The surface covered by the binder lay mostly along one long target helix, where a stripe of isoleucines and leucines ran between charged side chains, and continued onto a neighbouring helix and a strand edge. The target was a type I restriction modification DNA specificity domain-containing protein from Bacillota, and the binder was a 68-residue minibinder with two helices. All structures and binding effects here were predicted by computation, and none was measured.

Target sequence: MRVKLEDVCERGTSSLMQKDIVDKNGKYPVYGASGRIGSMETYQQEHQTVAVVKDGAGIGRTMLLPEKSSVIGTMQYLIPKNCIESEYLYYVVKYMHLEKYFSGATIPHIYFRDYKTEEFNLHDKTEQREIVSTLKRIEAIISNRQEQLTKLDELIKARVVEFSIPHQMAL

Starting binder: MSKELKKIAEIDEKYAKIAAEEKKQLEYMLSGKPEKPPTIEELIEFRENAIKENKELIEEPKEVIFNE

At the start, binder helix 1 ran from target H123 to L152, and helix 2 returned from target R159 toward Y95 and N121. Each trial mutated the running best.

## Trial 1: E68→Q

Relative to the starting design, E68→Q left the predicted interaction about as strong. The binder's last residue had rested against target R2, whereas glutamine only grazed R2 and N121, suggesting that this contact mattered little. The mutation was not kept.

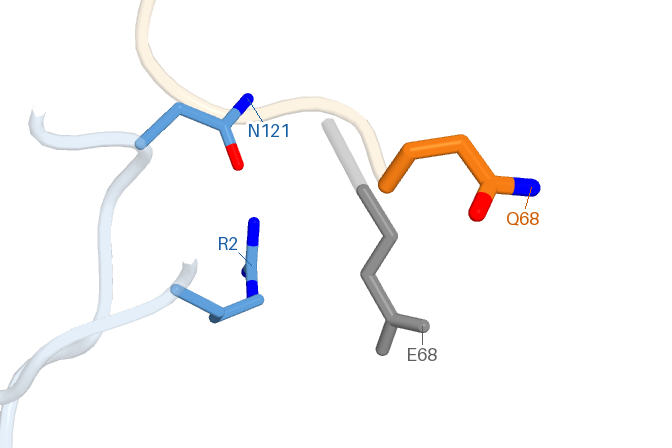
E68→Q beside target R2 and N121, with the old side chain gray, the new one orange and target residues blue. Only one of the repeated predictions is pictured each time, with dashes for its possible hydrogen bonds; the text goes by what most predictions agree on, which may be fewer bonds.

## Trial 2: R47→E

The predicted change in binding for R47→E was a large decrease. On helix 2, arginine had lain against target L152 and I156 and formed a salt bridge with D153. Glutamate might repel D153, but the variant could not be placed reliably.

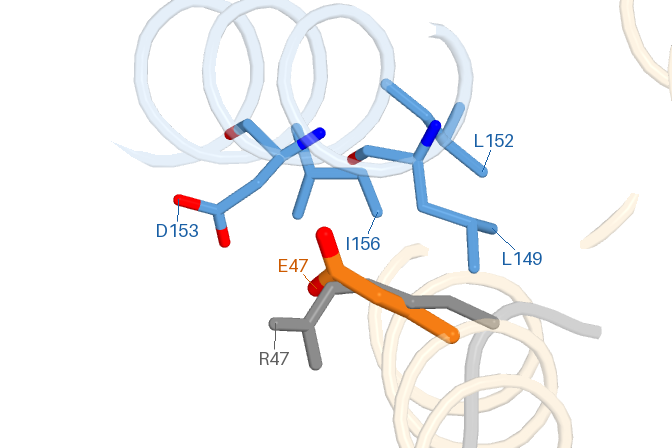
R47→E with target L149, L152, D153 and I156.

## Trial 3: R47→A

R47→A made for a far worse predicted binder, again with an uncertain pose. Alanine brought no negative charge, so losing arginine's salt bridge and packing was probably costly in itself.

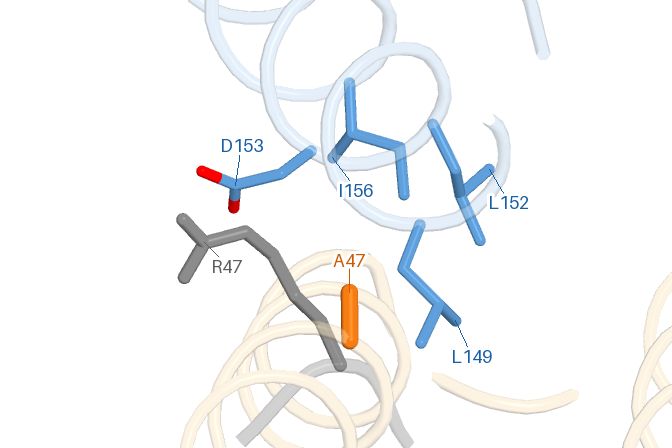
R47→A with target L149, L152, D153 and I156.

## Trial 4: Y15→M + A16→I + I40→F + R47→K

Y15→M + A16→I + I40→F + R47→K was predicted to be a setback. Binder Y15 had covered target I138, I141 and I142, binder A16 had grazed I141, and binder I40 had met R159 and F163. Lysine preserved the charge at position 47, but without a dependable pose or separate tests, no one mutation could be blamed.

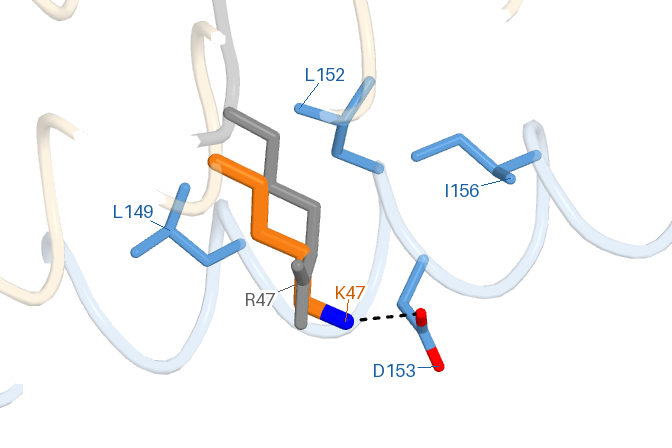
R47→K with target L149, L152, D153 and I156.

## Trial 5: A50→S

The A50→S mutation enhanced predicted affinity. On helix 2, serine kept alanine's contact with target L149 and added a hydrogen bond to R145. A small hydroxyl seemed to suit this border between nonpolar and charged surface, and S50 was carried forward.

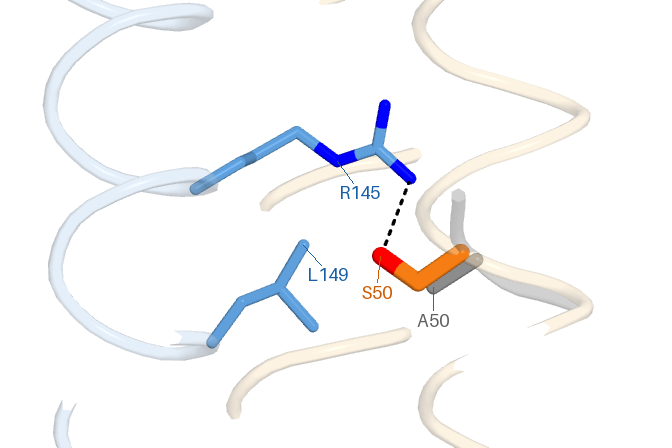
A50→S with target R145 and L149.

## Trial 6: S2→D

Relative to the running best, S2→D weakened the modelled interaction. Serine, in the binder's opening loop, had hydrogen-bonded to target E127. Aspartate, normally unable to donate such a bond, found no lasting contact.

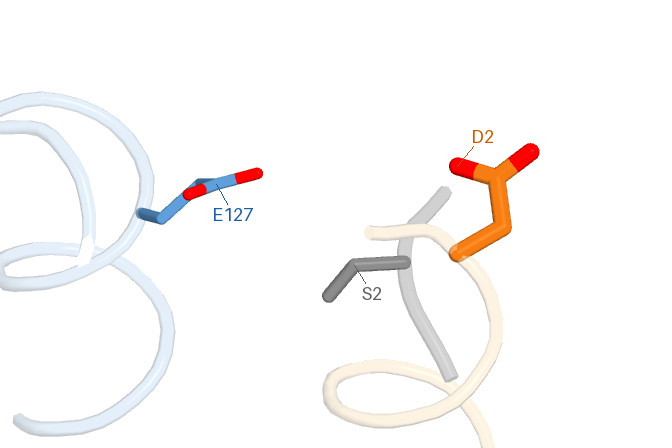
S2→D near target E127.

## Trial 7: S2→R

For S2→R, computed binding decreased. Despite its complementary charge, arginine held neither target E127 nor any other partner. Both results at this position pointed to the value of serine's short hydrogen-bonding side chain.

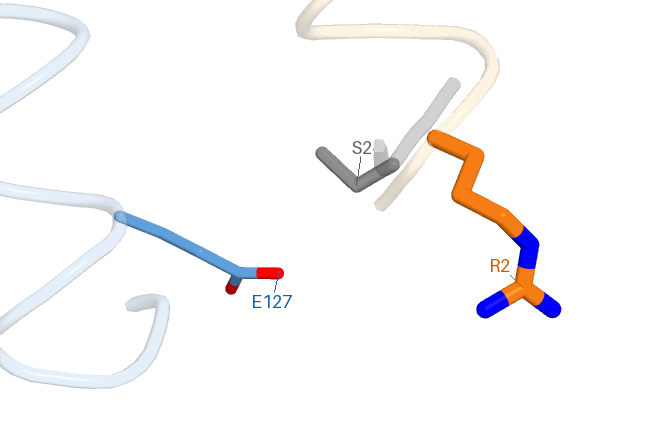
S2→R near target E127.

## Trial 8: A9→K

A9→K made for a better predicted binder and was kept. Alanine on helix 1 had made no stable contact, while the longer lysine reached target E130 to form a salt bridge, the likely source of the gain. Elsewhere, binder E22 gained a hydrogen bond to target Q148, and binder I65 lost a backbone bond to target N121.

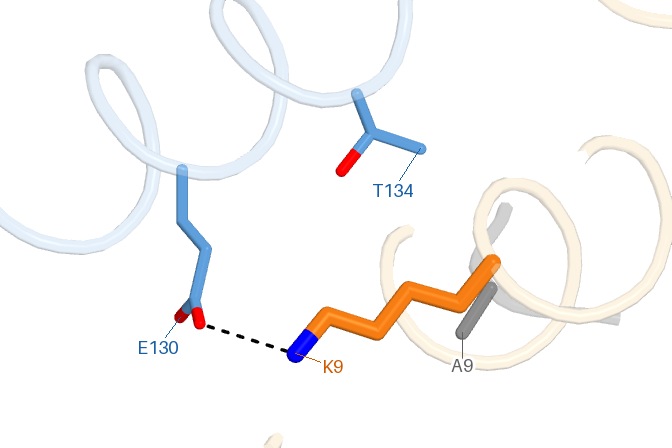
A9→K with target E130 and T134.

## Trial 9: A16→M + E22→H + I40→F + F46→Y

A16→M + E22→H + I40→F + F46→Y was modelled as a large setback. Binder H22 hydrogen-bonded to target R145 and Q148 but lacked glutamate's salt bridge, and binder F40 kept target V160 while losing R159. Binder M16 reached target R137, and binder Y46 stayed on L152. The missing salt bridge was a plausible cause, though not isolated.

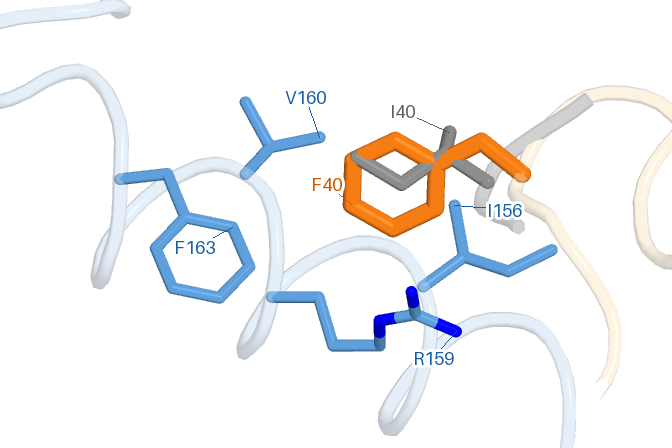
I40→F with target I156, R159, V160 and F163.

## Trial 10: A19→H

The A19→H mutation sharply reduced predicted affinity. Alanine on helix 1 had sat against target R145, and histidine also touched I141 and N144. The added contacts did not explain the loss, although crowding around R145 was possible.

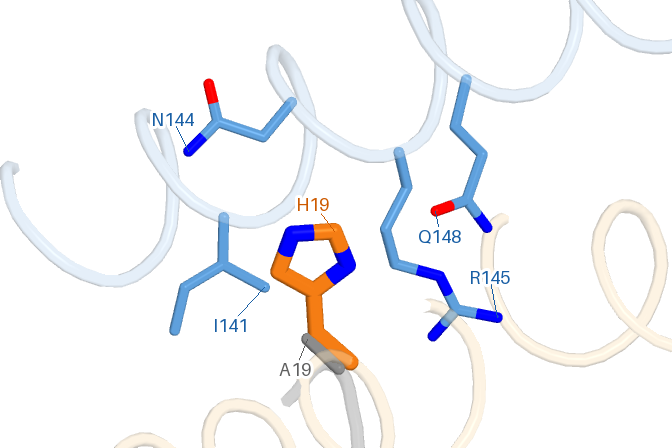
A19→H with target I141, N144, R145 and Q148.

## Trial 11: E22→Y

With E22→Y, modelled target engagement fell below that of the running best. Tyrosine lay against target R145 and Q148 without glutamate's salt bridge or hydrogen bond. Packing apparently could not replace those polar links from helix 1.

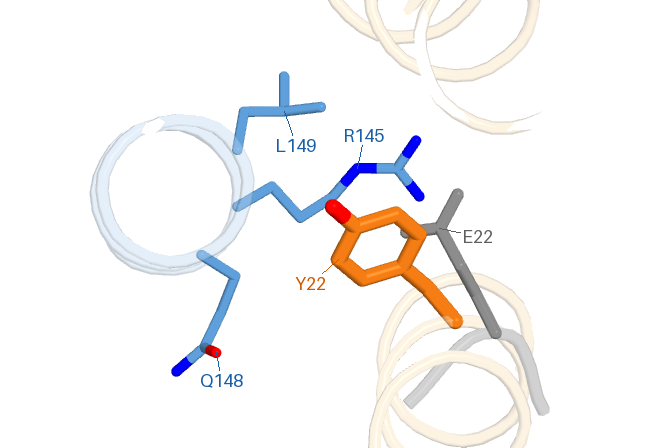
E22→Y with target R145, Q148 and L149.

## Trial 12: N54→D

N54→D made the predicted interaction weaker. Asparagine on helix 2 had nestled against target I142 and R145, hydrogen-bonding to R145 and the I142 backbone. Aspartate formed only a salt bridge with R145, which seemingly did not repay the lost packing and backbone bond.

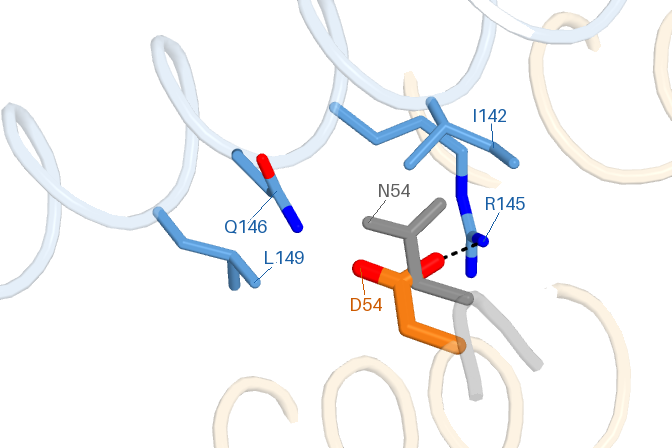
N54→D with target I142, R145, Q146 and L149.

## Trial 13: E22→D

The computed change in binding for E22→D was a decrease. Aspartate retained the salt bridge to target R145 but lost the hydrogen bond to Q148, suggesting that reach mattered alongside charge. The bridge from binder K9 to target E130 also disappeared.

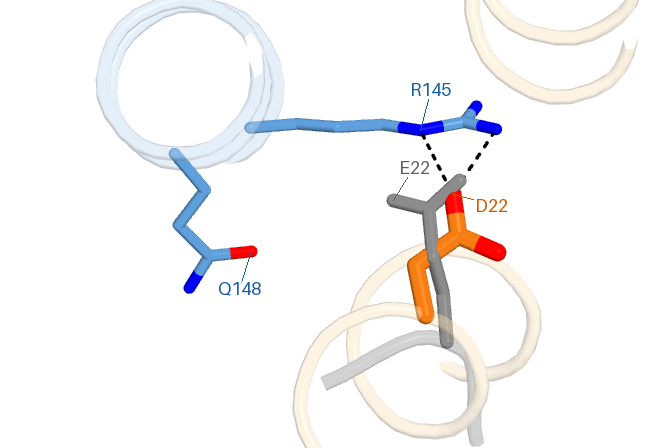
E22→D with target R145 and Q148.

## Trial 14: E4→A

E4→A made for a better predicted binder and was carried forward. Glutamate, early in helix 1, had hydrogen-bonded to target N121 and H123, whereas alanine only brushed H123. The contacts did not account for the gain, though alanine's preference for helices may have helped.

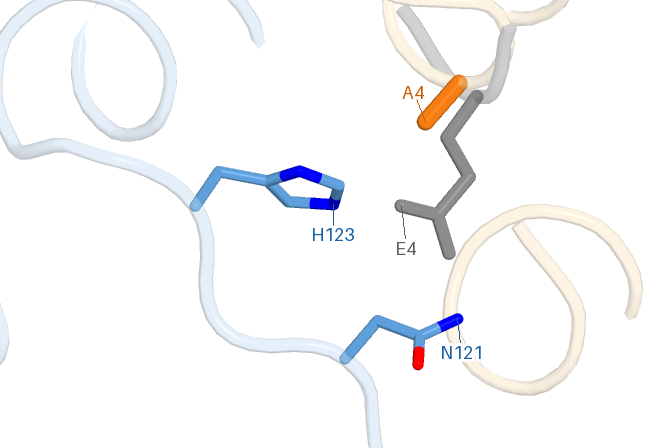
E4→A with target N121 and H123.

## Trial 15: M1→N + L5→E + K9→L + P38→E

M1→N + L5→E + K9→L + P38→E was predicted to be a major setback. Binder E5 lost leucine's contact with target I131 and put a like charge beside E130, while binder L9 gave up the salt bridge to that glutamate. Binder position 1 lost a faint contact, and position 38 kept its backbone bond to target R159. Charge mismatch near E130 was a likely but unisolated cause.

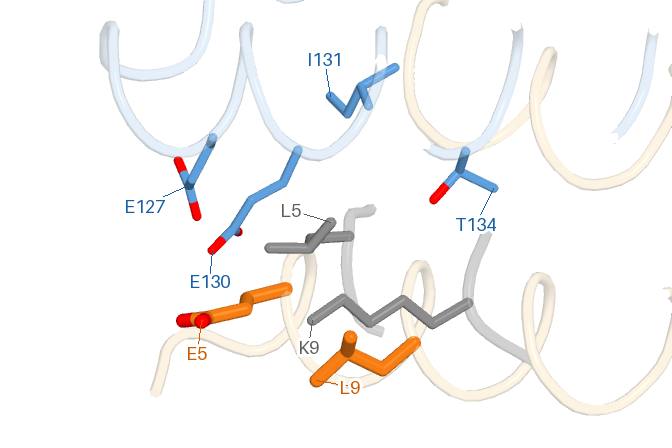
L5→E + K9→L with target E127, E130, I131 and T134.

## Trial 16: L30→K

The L30→K mutation greatly reduced expected affinity. Leucine, late in helix 1, had packed against target L155, but lysine scarcely reached L155 or K151. A positive charge probably fitted poorly between a nonpolar side chain and another lysine.

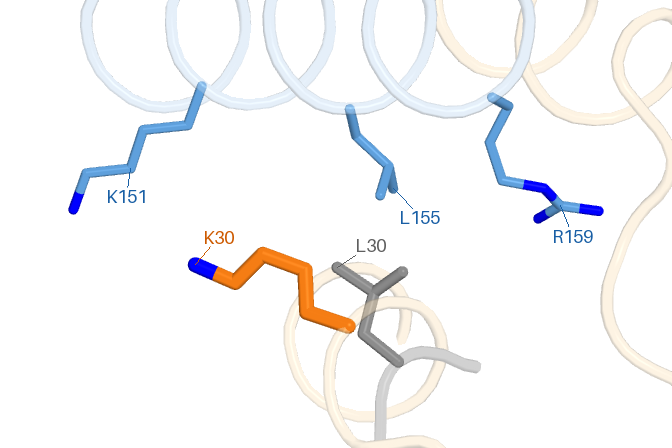
L30→K with target K151, L155 and R159.

## Trial 17: I65→A

I65→A left predicted target engagement far below that of the running best. Isoleucine, late in helix 2, had leaned on target Y95, while alanine offered only a backbone hydrogen bond to H123. Nonpolar bulk appeared important here, since new contacts from binder F66 to target Y88 and Y91 did not compensate.

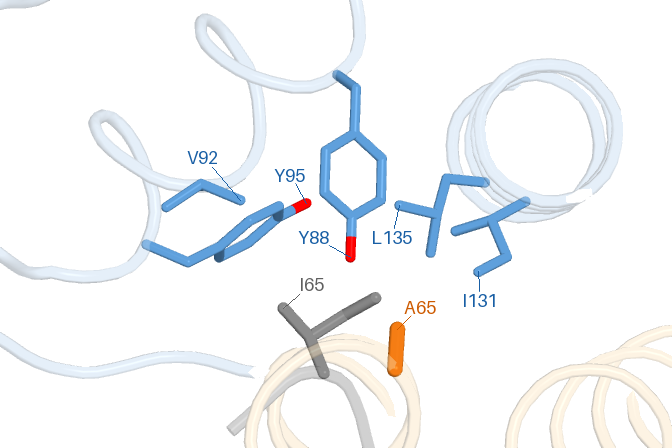
I65→A with target Y88, V92, Y95, I131 and L135.

## Trial 18: I11→W

I11→W made the modelled interaction much weaker. Both side chains met target I138 from helix 1, but binder I51, L57 and K62 lost their contacts with target L149, I142 and H97, respectively. The bulky ring may have disturbed how helix 2 sat.

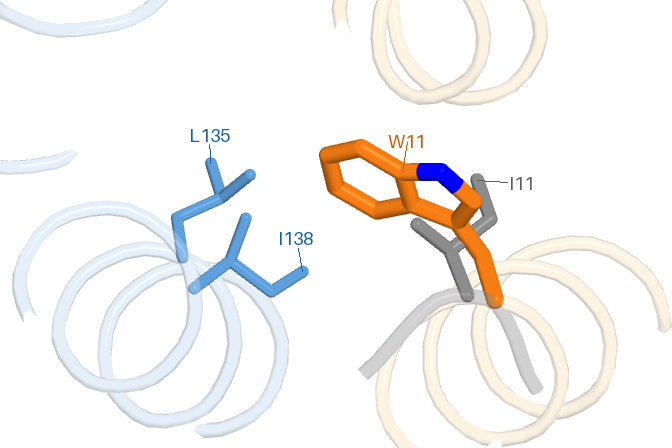
I11→W with target L135 and I138.

## Trial 19: L5→K + A19→H + I40→L + N54→Y

For L5→K + A19→H + I40→L + N54→Y, predicted binding increased, and all four were kept. The pose shifted. Binder K5 lay against target E127 and E130, leaving I131, and binder position 40 moved from target R159 and F163 to L155 and I156. Binder Y54 covered target I141 and I142 without asparagine's backbone bond. Binder H19, harmful alone, now only skimmed target I141 and R145, so the shift may have relieved crowding. No single mutation could be credited.

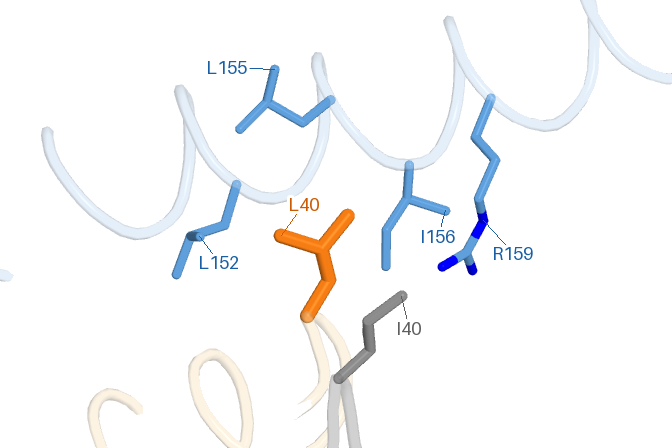
I40→L with target L152, L155, I156 and R159, the old binder laid onto the new pose.

## What the predictions favored

The overall best design ranked far above the start and had a confidently predicted interface. It carried E4→A + L5→K + A9→K + A19→H + I40→L + A50→S + N54→Y.

Final binder: MSKAKKKIKEIDEKYAKIHAEEKKQLEYMLSGKPEKPPTLEELIEFRENSIKEYKELIEEPKEVIFNE

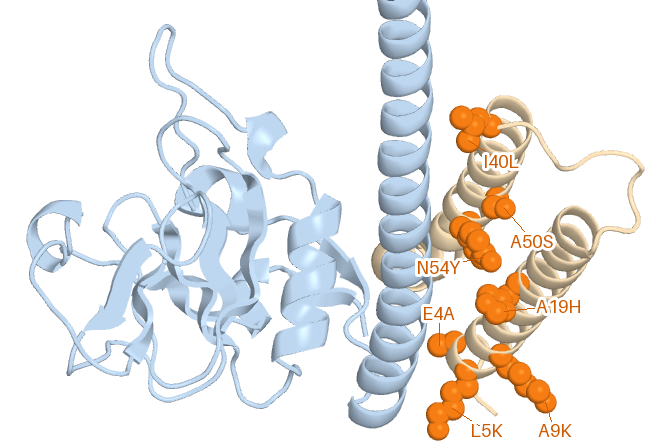
The final complex, with the target pale blue, the binder pale orange and side chains that differ from the start as orange spheres.

The predictions favored nonpolar side chains at binder positions 8, 40, 43, 44, 51, 57 and 58, with tyrosines at 15 and 54, covering the target stripe from I131 to I156. Bulky binder I65 and F66 covered the patch around target Y88 and Y95, supported by backbone hydrogen bonds.

Along the polar edges, they favored binder S2 for target E127, binder D12 for target R137, glutamate at binder position 22 for target R145, and arginine at 47, whose polar partner changed from target D153 to Q148. Binder K9 and S50 helped when introduced, though neither was among the main contacts after the shift.

The predictions disfavored shortening or neutralizing binder E22, replacing R47, putting lysine at 30, shrinking I65 and adding acid near target E127 and E130. Large rings at binder positions 11 and 19 were also costly alone, with H19 tolerated only alongside other mutations in a shifted pose.